# An antibody Fv against ribosomal protein uL30

The target was bacterial uL30, a small protein of the large ribosomal subunit. The site was a mostly helical surface, hydrophobic in the middle with polar and charged residues around the rim.

Target sequence: MPKKKTKEKSLVVTWKRSAIGRKEDQKATIAALGLRRLNQTVVVPDNEVTQGMIKKVEHLVEVTNG

Starting Fv: VH: EVQLVQSGAEVKKPGSSVKVSCKASGGTFQAFNISWVRQAPGQGLEWMGVIILVLGTTNYAQKFQGRVTITADESTSTAYMELSSLRSEDTAVYYCARYLVNTGGFDYWGQGTLVTVSS VL: NFMLTQPHSVSESPGKTVTISCTRSSQSIGDDSVQWYQQRPGSAPTTVIYEGDKRPSGVPDRFSGSIDSSSNSASLTISGLKTEDEADYYCQSQDSSINQAVFGGGTKLTVL

Folding the sequences together gives this model.
Amino acid sequence: MPKKKTKEKSLVVTWKRSAIGRKEDQKATIAALGLRRLNQTVVVPDNEVTQGMIKKVEHLVEVTNG
Amino acid sequence: EVQLVQSGAEVKKPGSSVKVSCKASGGTFQAFNISWVRQAPGQGLEWMGVIILVLGTTNYAQKFQGRVTITADESTSTAYMELSSLRSEDTAVYYCARYLVNTGGFDYWGQGTLVTVSS
Amino acid sequence: NFMLTQPHSVSESPGKTVTISCTRSSQSIGDDSVQWYQQRPGSAPTTVIYEGDKRPSGVPDRFSGSIDSSSNSASLTISGLKTEDEADYYCQSQDSSINQAVFGGGTKLTVL
């Protein structure tokens, strides 16, 4: 998978599956993205930091390009 | 309520190092991103760097690359900023602030720590 | 890789309206979120506007923010000026390509 694609300016992240019963780092990552409740959507910049956060919780969220 | 409480003022000699602490409360510390911002007397705000706790990564302003180290101790909910090879122009108030990736801004600030570098 | 430029100082009388500008040197001001901070002497900065035009809880509605794409600038507007509004004001944005914060140089507001 190429890592050097021209990035979109933002990502739209929706919290779809509960973090209840998940590891503390996954719960912390959901909070760090600014997600406070299920089905909430946040817009974040598309960069290495936000991509790293999303990867940690990819099974809990849906992501589309802004 | 999130609070960031910093260590007390320091007086340092040129060539030495200083390590400032920032204890966080009122939230899940691992979810915090802690930035350090300094302000020389009568000057503006100058961003120094950030630690992203969930990733364990840091990012430093080019001006401070090689002199600044930002760390954290999750067991004490405390972030640290260490600045080495101090010069008189490093005299400033040093702030920690919580960085929010979704807004790109800083919602909570510590009270500031004055570091004076003098002979 | 951009700078944010603010006027060095502005002044206005109590009850009047002041606008502080924040001009981005390259790429669109709308590409990245803009925050405004108030700093009173001896105190840490506090947020008065985030994401261009939003107010945190507790900030009076006489503080407002706007973005002007044609001049590539953000603005902080304070209406109904009070003497307590006398402070330094900083705009800030994120250079998301390098994940670094960028602050404007600051504006001293004097309420005469």

Residues are numbered sequentially along each chain, not by an antibody convention. Every structure and every effect on binding described here came from computation, with nothing measured at the bench.

In the starting model, CDR-H2 lay across two helical stretches of the target, one carrying A28, T29 and A32, the other V49, G52, M53 and K56. CDR-H1 and CDR-H3 flanked it, and CDR-L3 reached target P45 and N47. Each trial was made from, and compared with, the best design so far, called the incumbent.

## The helical face and its rim

Trial 1 made the edit heavy-chain V54E, in CDR-H2, where the valine had nestled among target A28, T29, A32 and M53. The result was a large predicted loss. The variant could not be placed reliably on the target, so it had no new contacts to read. Most likely a carboxylate paid too much to shed its water in this largely nonpolar spot.

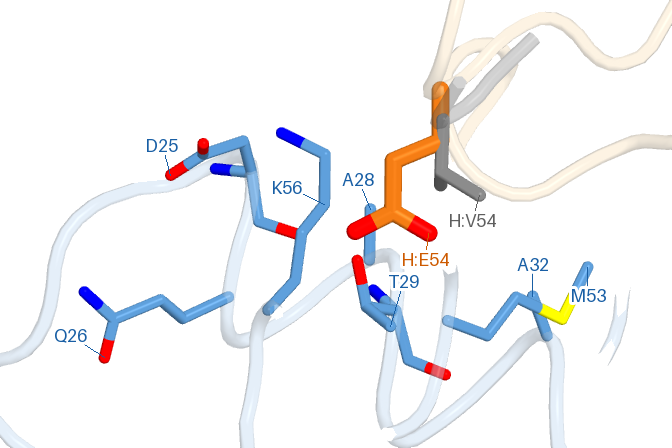
Heavy-chain V54E laid onto the incumbent's pose near target A28, T29, A32 and M53, with the old side chain gray, the new one orange and target residues blue. These views use one predicted model apiece and draw its polar contacts as dashes; some don't hold up in repeat predictions, and the text doesn't count them.

Trial 2 combined heavy-chain Q30R+A31K in CDR-H1. The glutamine had rested against target D25 and A28, and the alanine against target A28, A31 and A32. This variant was expected to be a much weaker binder, and no dependable complex emerged. A lysine would plausibly crowd a helix that alanine had approached closely, but this trial alone could not separate the two edits.

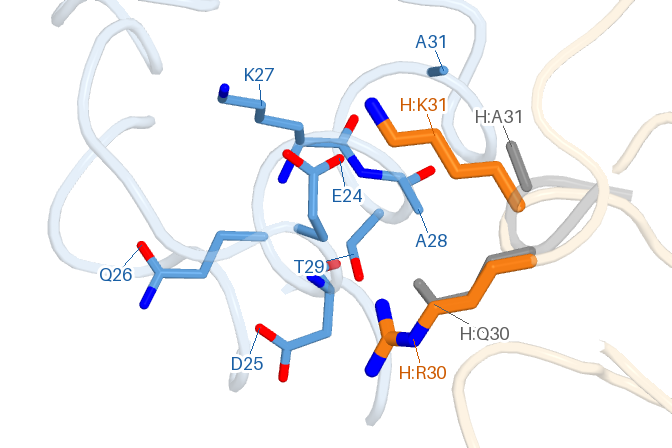
Heavy-chain Q30R+A31K laid onto the incumbent's pose beside target D25, A28 and A31.

In trial 3, light-chain S96M lengthened a CDR-L3 residue that had touched target P45. The edit was computed to be unfavorable, and the binding geometry became uncertain. Methionine may have been too long or too greasy for a rim position occupied by a small hydroxyl side chain. The starting design remained the incumbent.

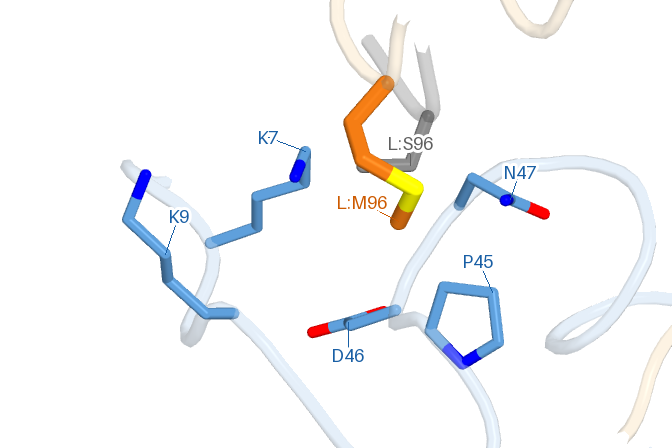
Light-chain S96M laid onto the incumbent's pose near target P45, D46 and N47.

## CDR-H3 and CDR-H2 around target M53

Trial 4 introduced heavy-chain N102V in CDR-H3, where the asparagine had only grazed target L33, V43 and V44. It gave a predicted gain, and the edit was carried forward. The valine brushed the same residues plus target G34, still lightly. With so little change in contact, the benefit probably came from replacing a polar amide with a side chain better matched to aliphatic neighbors.

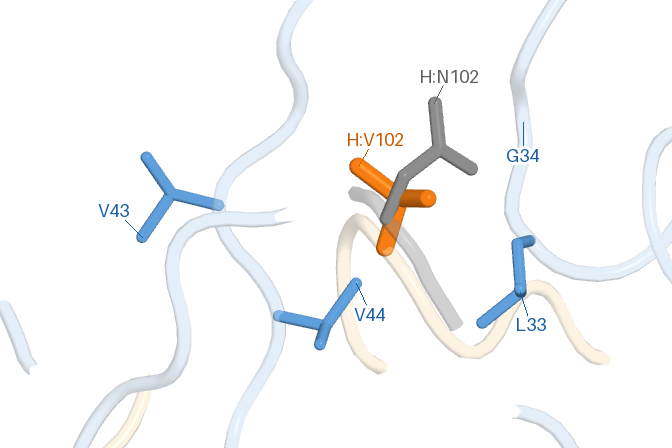
Heavy-chain N102V beside target L33, G34, V43 and V44.

Trial 5 tested heavy-chain L55F. This CDR-H2 leucine had lain along target V49, G52, M53 and K56. The swap was computed to be strongly unfavorable, leaving no trustworthy model of the complex. A glycine in a helix leaves a shallow hollow between its neighbors, and the one at target G52 may not have accommodated a rigid aromatic ring.

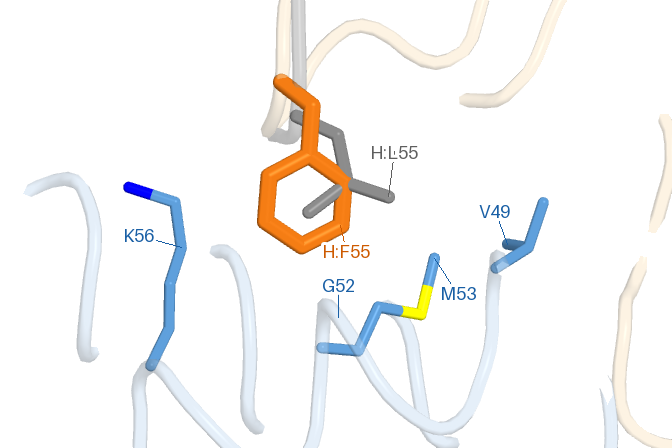
Heavy-chain L55F laid onto the incumbent's pose against target V49, G52, M53 and K56.

Trial 6, heavy-chain L55V, shortened the same leucine over the same stretch of helix. A large predicted loss followed, again without a settled binding mode. Valine presumably fell short of the surface that leucine reached. With a larger and a smaller hydrophobic residue both disfavored, this position seemed to select for shape as well as chemistry.

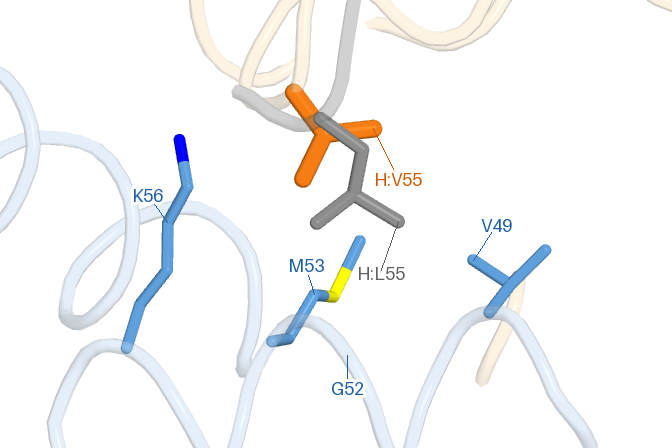
Heavy-chain L55V with target V49, G52, M53 and K56.

Trial 7 made heavy-chain V54T, exchanging a methyl for a hydroxyl in the side chain that met target A28, T29, A32 and M53. The variant was expected to be a far weaker binder, and its position on the target was unresolved. Threonine is nearly the same size and shape as valine, so polarity was the likely problem. Burying a polar group without a partner would account for both this result and the earlier glutamate.

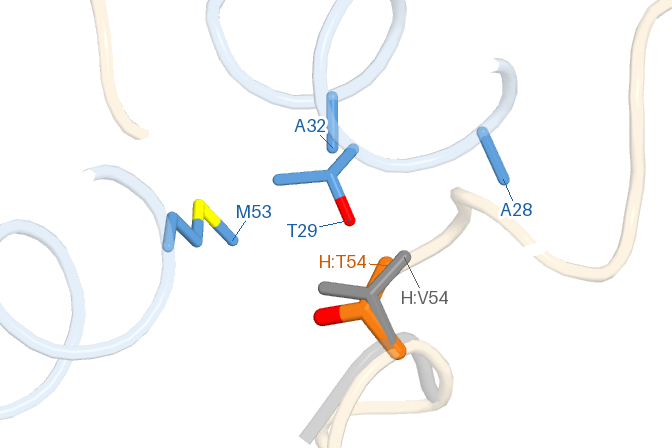
Heavy-chain V54T laid onto the incumbent's pose among target A28, T29, A32 and M53.

In trial 8, heavy-chain V101D replaced the CDR-H3 valine that had leaned on target M53. The predicted loss was large, and no credible complex was obtained. Aspartate would have put a charge against the methionine at the center of the hydrophobic patch, probably with nothing to compensate for it.

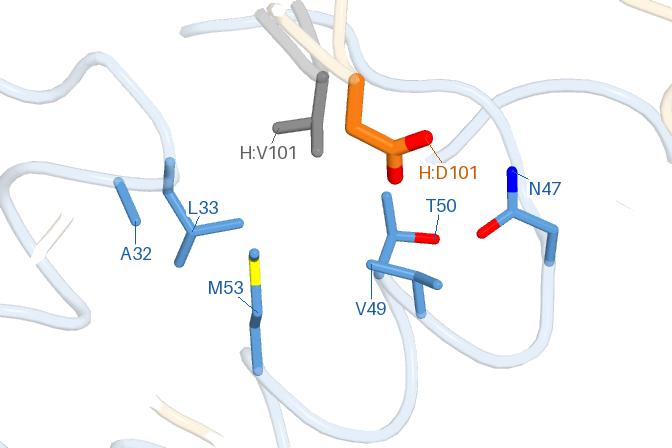
Heavy-chain V101D laid onto the incumbent's pose near target L33, V49, T50 and M53.

Trial 9 changed that same valine beside target M53 to an aromatic residue, heavy-chain V101F. This too was computed to be highly unfavorable, with no reliable placement. Hydrophobicity alone was evidently not enough, and the space probably suited only a compact nonpolar group. The incumbent still differed from the start only by heavy-chain N102V.

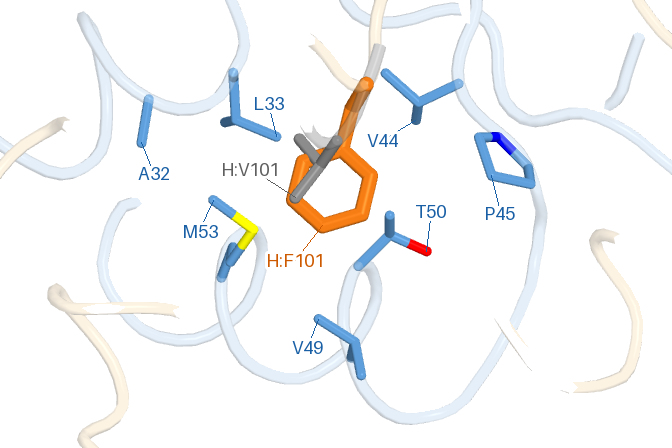
Heavy-chain V101F with target A32, L33, V44, V49, T50 and M53.

## CDR-L1 at the light-chain edge

Trial 10 made light-chain D32S in CDR-L1, where the aspartate had no persistent contact with the target. The outcome was a large predicted gain, and the variant became the incumbent. The serine made no persistent contact either, although light-chain N72 now touched target K5. These contacts did not explain an effect of that size. Removing the charge may have altered the loop's conformation or its local electrostatics.

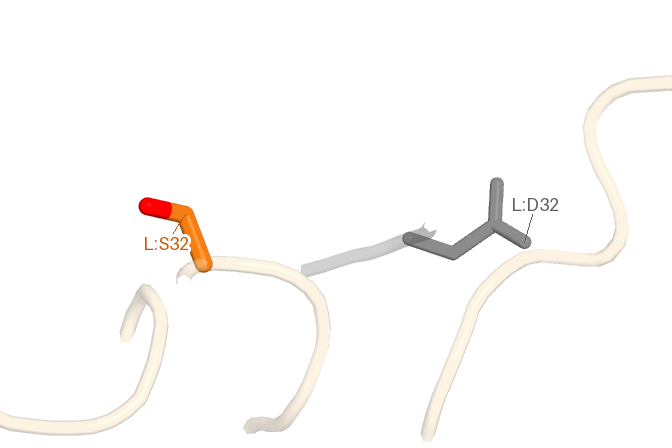
Light-chain D32S, with the old binder laid onto the new pose and no target residue close enough to be drawn.

Trial 11 applied the same substitution next door, light-chain D31S, to another aspartate without a regular target partner. It was computed to be about neutral and was not kept. The new serine reached target E8, while light-chain N72 let go of target K5, so one peripheral contact may simply have replaced another. Removing negative charge from this loop was apparently not helpful everywhere.

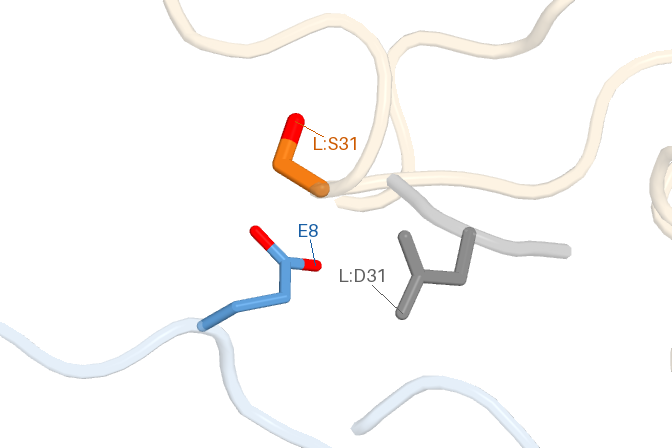
Light-chain D31S near target E8, with the old binder laid onto the new pose.

Trial 12 tried light-chain G30Y, at a glycine that had not consistently touched the target. The variant was expected to be a weaker binder and was set aside. The tyrosine found no lasting partner, light-chain N72 lost target K5, and light-chain N99 lost its contact with target V49. The added bulk seemed to disturb the light chain's fit while supplying nothing in return.

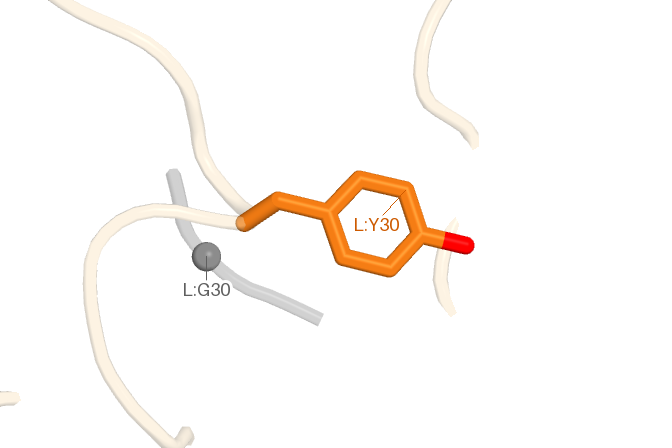
Light-chain G30Y, with no target residue close enough to be drawn.

Trial 13 paired light-chain G30Y+S33H, at two positions that lacked stable target contacts in the incumbent. Together they were computed to be favorable, and both were carried forward. The tyrosine now lay against target T6 and K7 and formed a backbone-to-backbone hydrogen bond with K7. The histidine also met target T6, and heavy-chain V101 picked up target T50.

The light-chain contacts lost in trial 12 were lost here too, but the new hold on the target's N-terminal segment apparently outweighed them. Adding the histidine had turned the tyrosine variant from a predicted loss into a predicted gain, perhaps by helping to position that segment. Light-chain S33H was never tried alone, so its value without the tyrosine remained unknown.

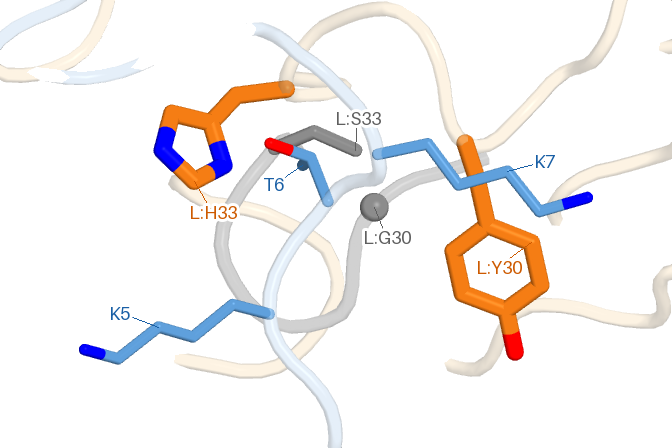
Light-chain G30Y+S33H with target K5, T6 and K7.

## The CDR-H1 and CDR-L1 flanks

Trial 14 took heavy-chain Q30R by itself, replacing the glutamine next to target D25 and A28. Predicted binding was essentially unchanged, and the incumbent kept its glutamine. The arginine formed a salt bridge with target D25 and still touched A28, but it also came close to target K56, so attraction and repulsion may have cancelled. This pointed to heavy-chain A31K as the likelier source of the predicted loss in trial 2, although the background had changed since then.

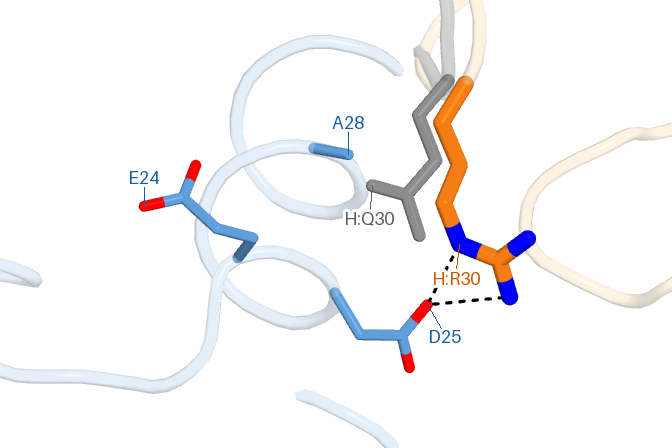
Heavy-chain Q30R beside target E24, D25 and A28.

Trial 15 joined heavy-chain A31W + light-chain S32R. The alanine had sat against target A28, A31 and A32, and the serine by now skimmed target T6 and E8. The pair brought a large predicted loss and no interpretable complex. Tryptophan could well have collided with the helix, as suspected for lysine in trial 2. However, the arginine altered a position already shown to be sensitive, so neither edit could be singled out.

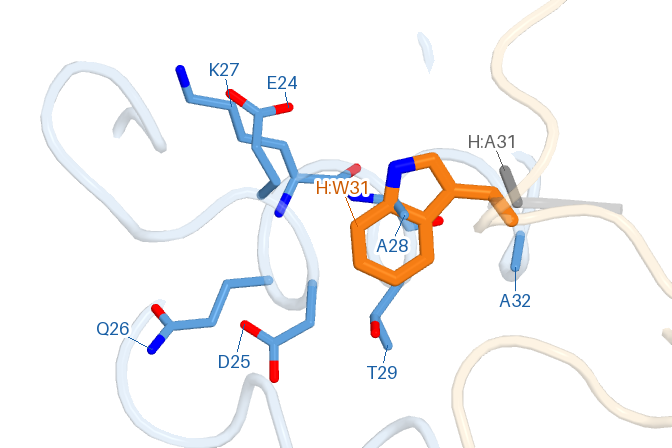
Heavy-chain A31W laid onto the incumbent's pose near target D25, A28, T29 and A32.

## The whole interface

The best design overall came from trial 13 and carried heavy-chain N102V with light-chain G30Y+D32S+S33H. It was expected to be a much stronger binder than the start, and its interface was modelled with confidence.

Final Fv: VH: EVQLVQSGAEVKKPGSSVKVSCKASGGTFQAFNISWVRQAPGQGLEWMGVIILVLGTTNYAQKFQGRVTITADESTSTAYMELSSLRSEDTAVYYCARYLVVTGGFDYWGQGTLVTVSS VL: NFMLTQPHSVSESPGKTVTISCTRSSQSIYDSHVQWYQQRPGSAPTTVIYEGDKRPSGVPDRFSGSIDSSSNSASLTISGLKTEDEADYYCQSQDSSINQAVFGGGTKLTVL

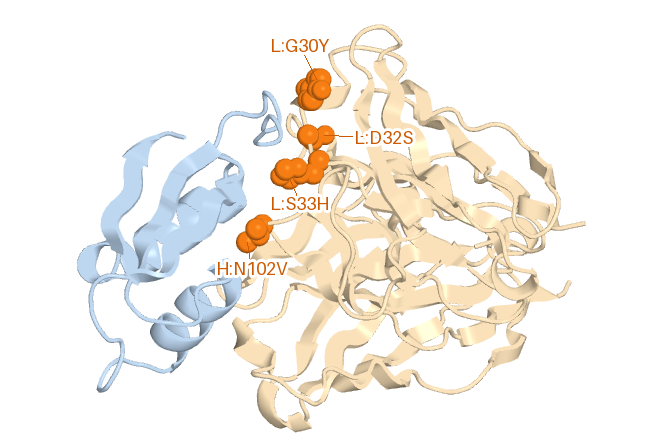
The whole final complex, with the target pale blue, the binder pale orange and the side chains that differ from the start as orange spheres.

The predictions favored a closely fitted aliphatic core around target M53: valine at heavy-chain 54, leucine at heavy-chain 55 and valine at heavy-chain 101. Every replacement tried at these positions brought a large predicted loss. Nearby, valine was preferred to asparagine at heavy-chain 102, and a small residue looked safest at heavy-chain 31, though that position was only edited alongside others. Heavy-chain 30, on the rim, accepted glutamine or arginine about equally.

On the light chain, the predictions favored serine over aspartate at position 32, and tyrosine at 30 accompanied by histidine at 33 to engage target T6 and K7. Small polar residues suited CDR-L3, where light-chain S96 and N99 hydrogen-bonded to target E8 and N47, respectively, in the final model.

By these predictions, a binder for this site should avoid charged or polar groups and changes of size in the aliphatic core, methionine at light-chain 96, an unaccompanied tyrosine at light-chain 30, and probably any bulk against the target's alanine-rich helix.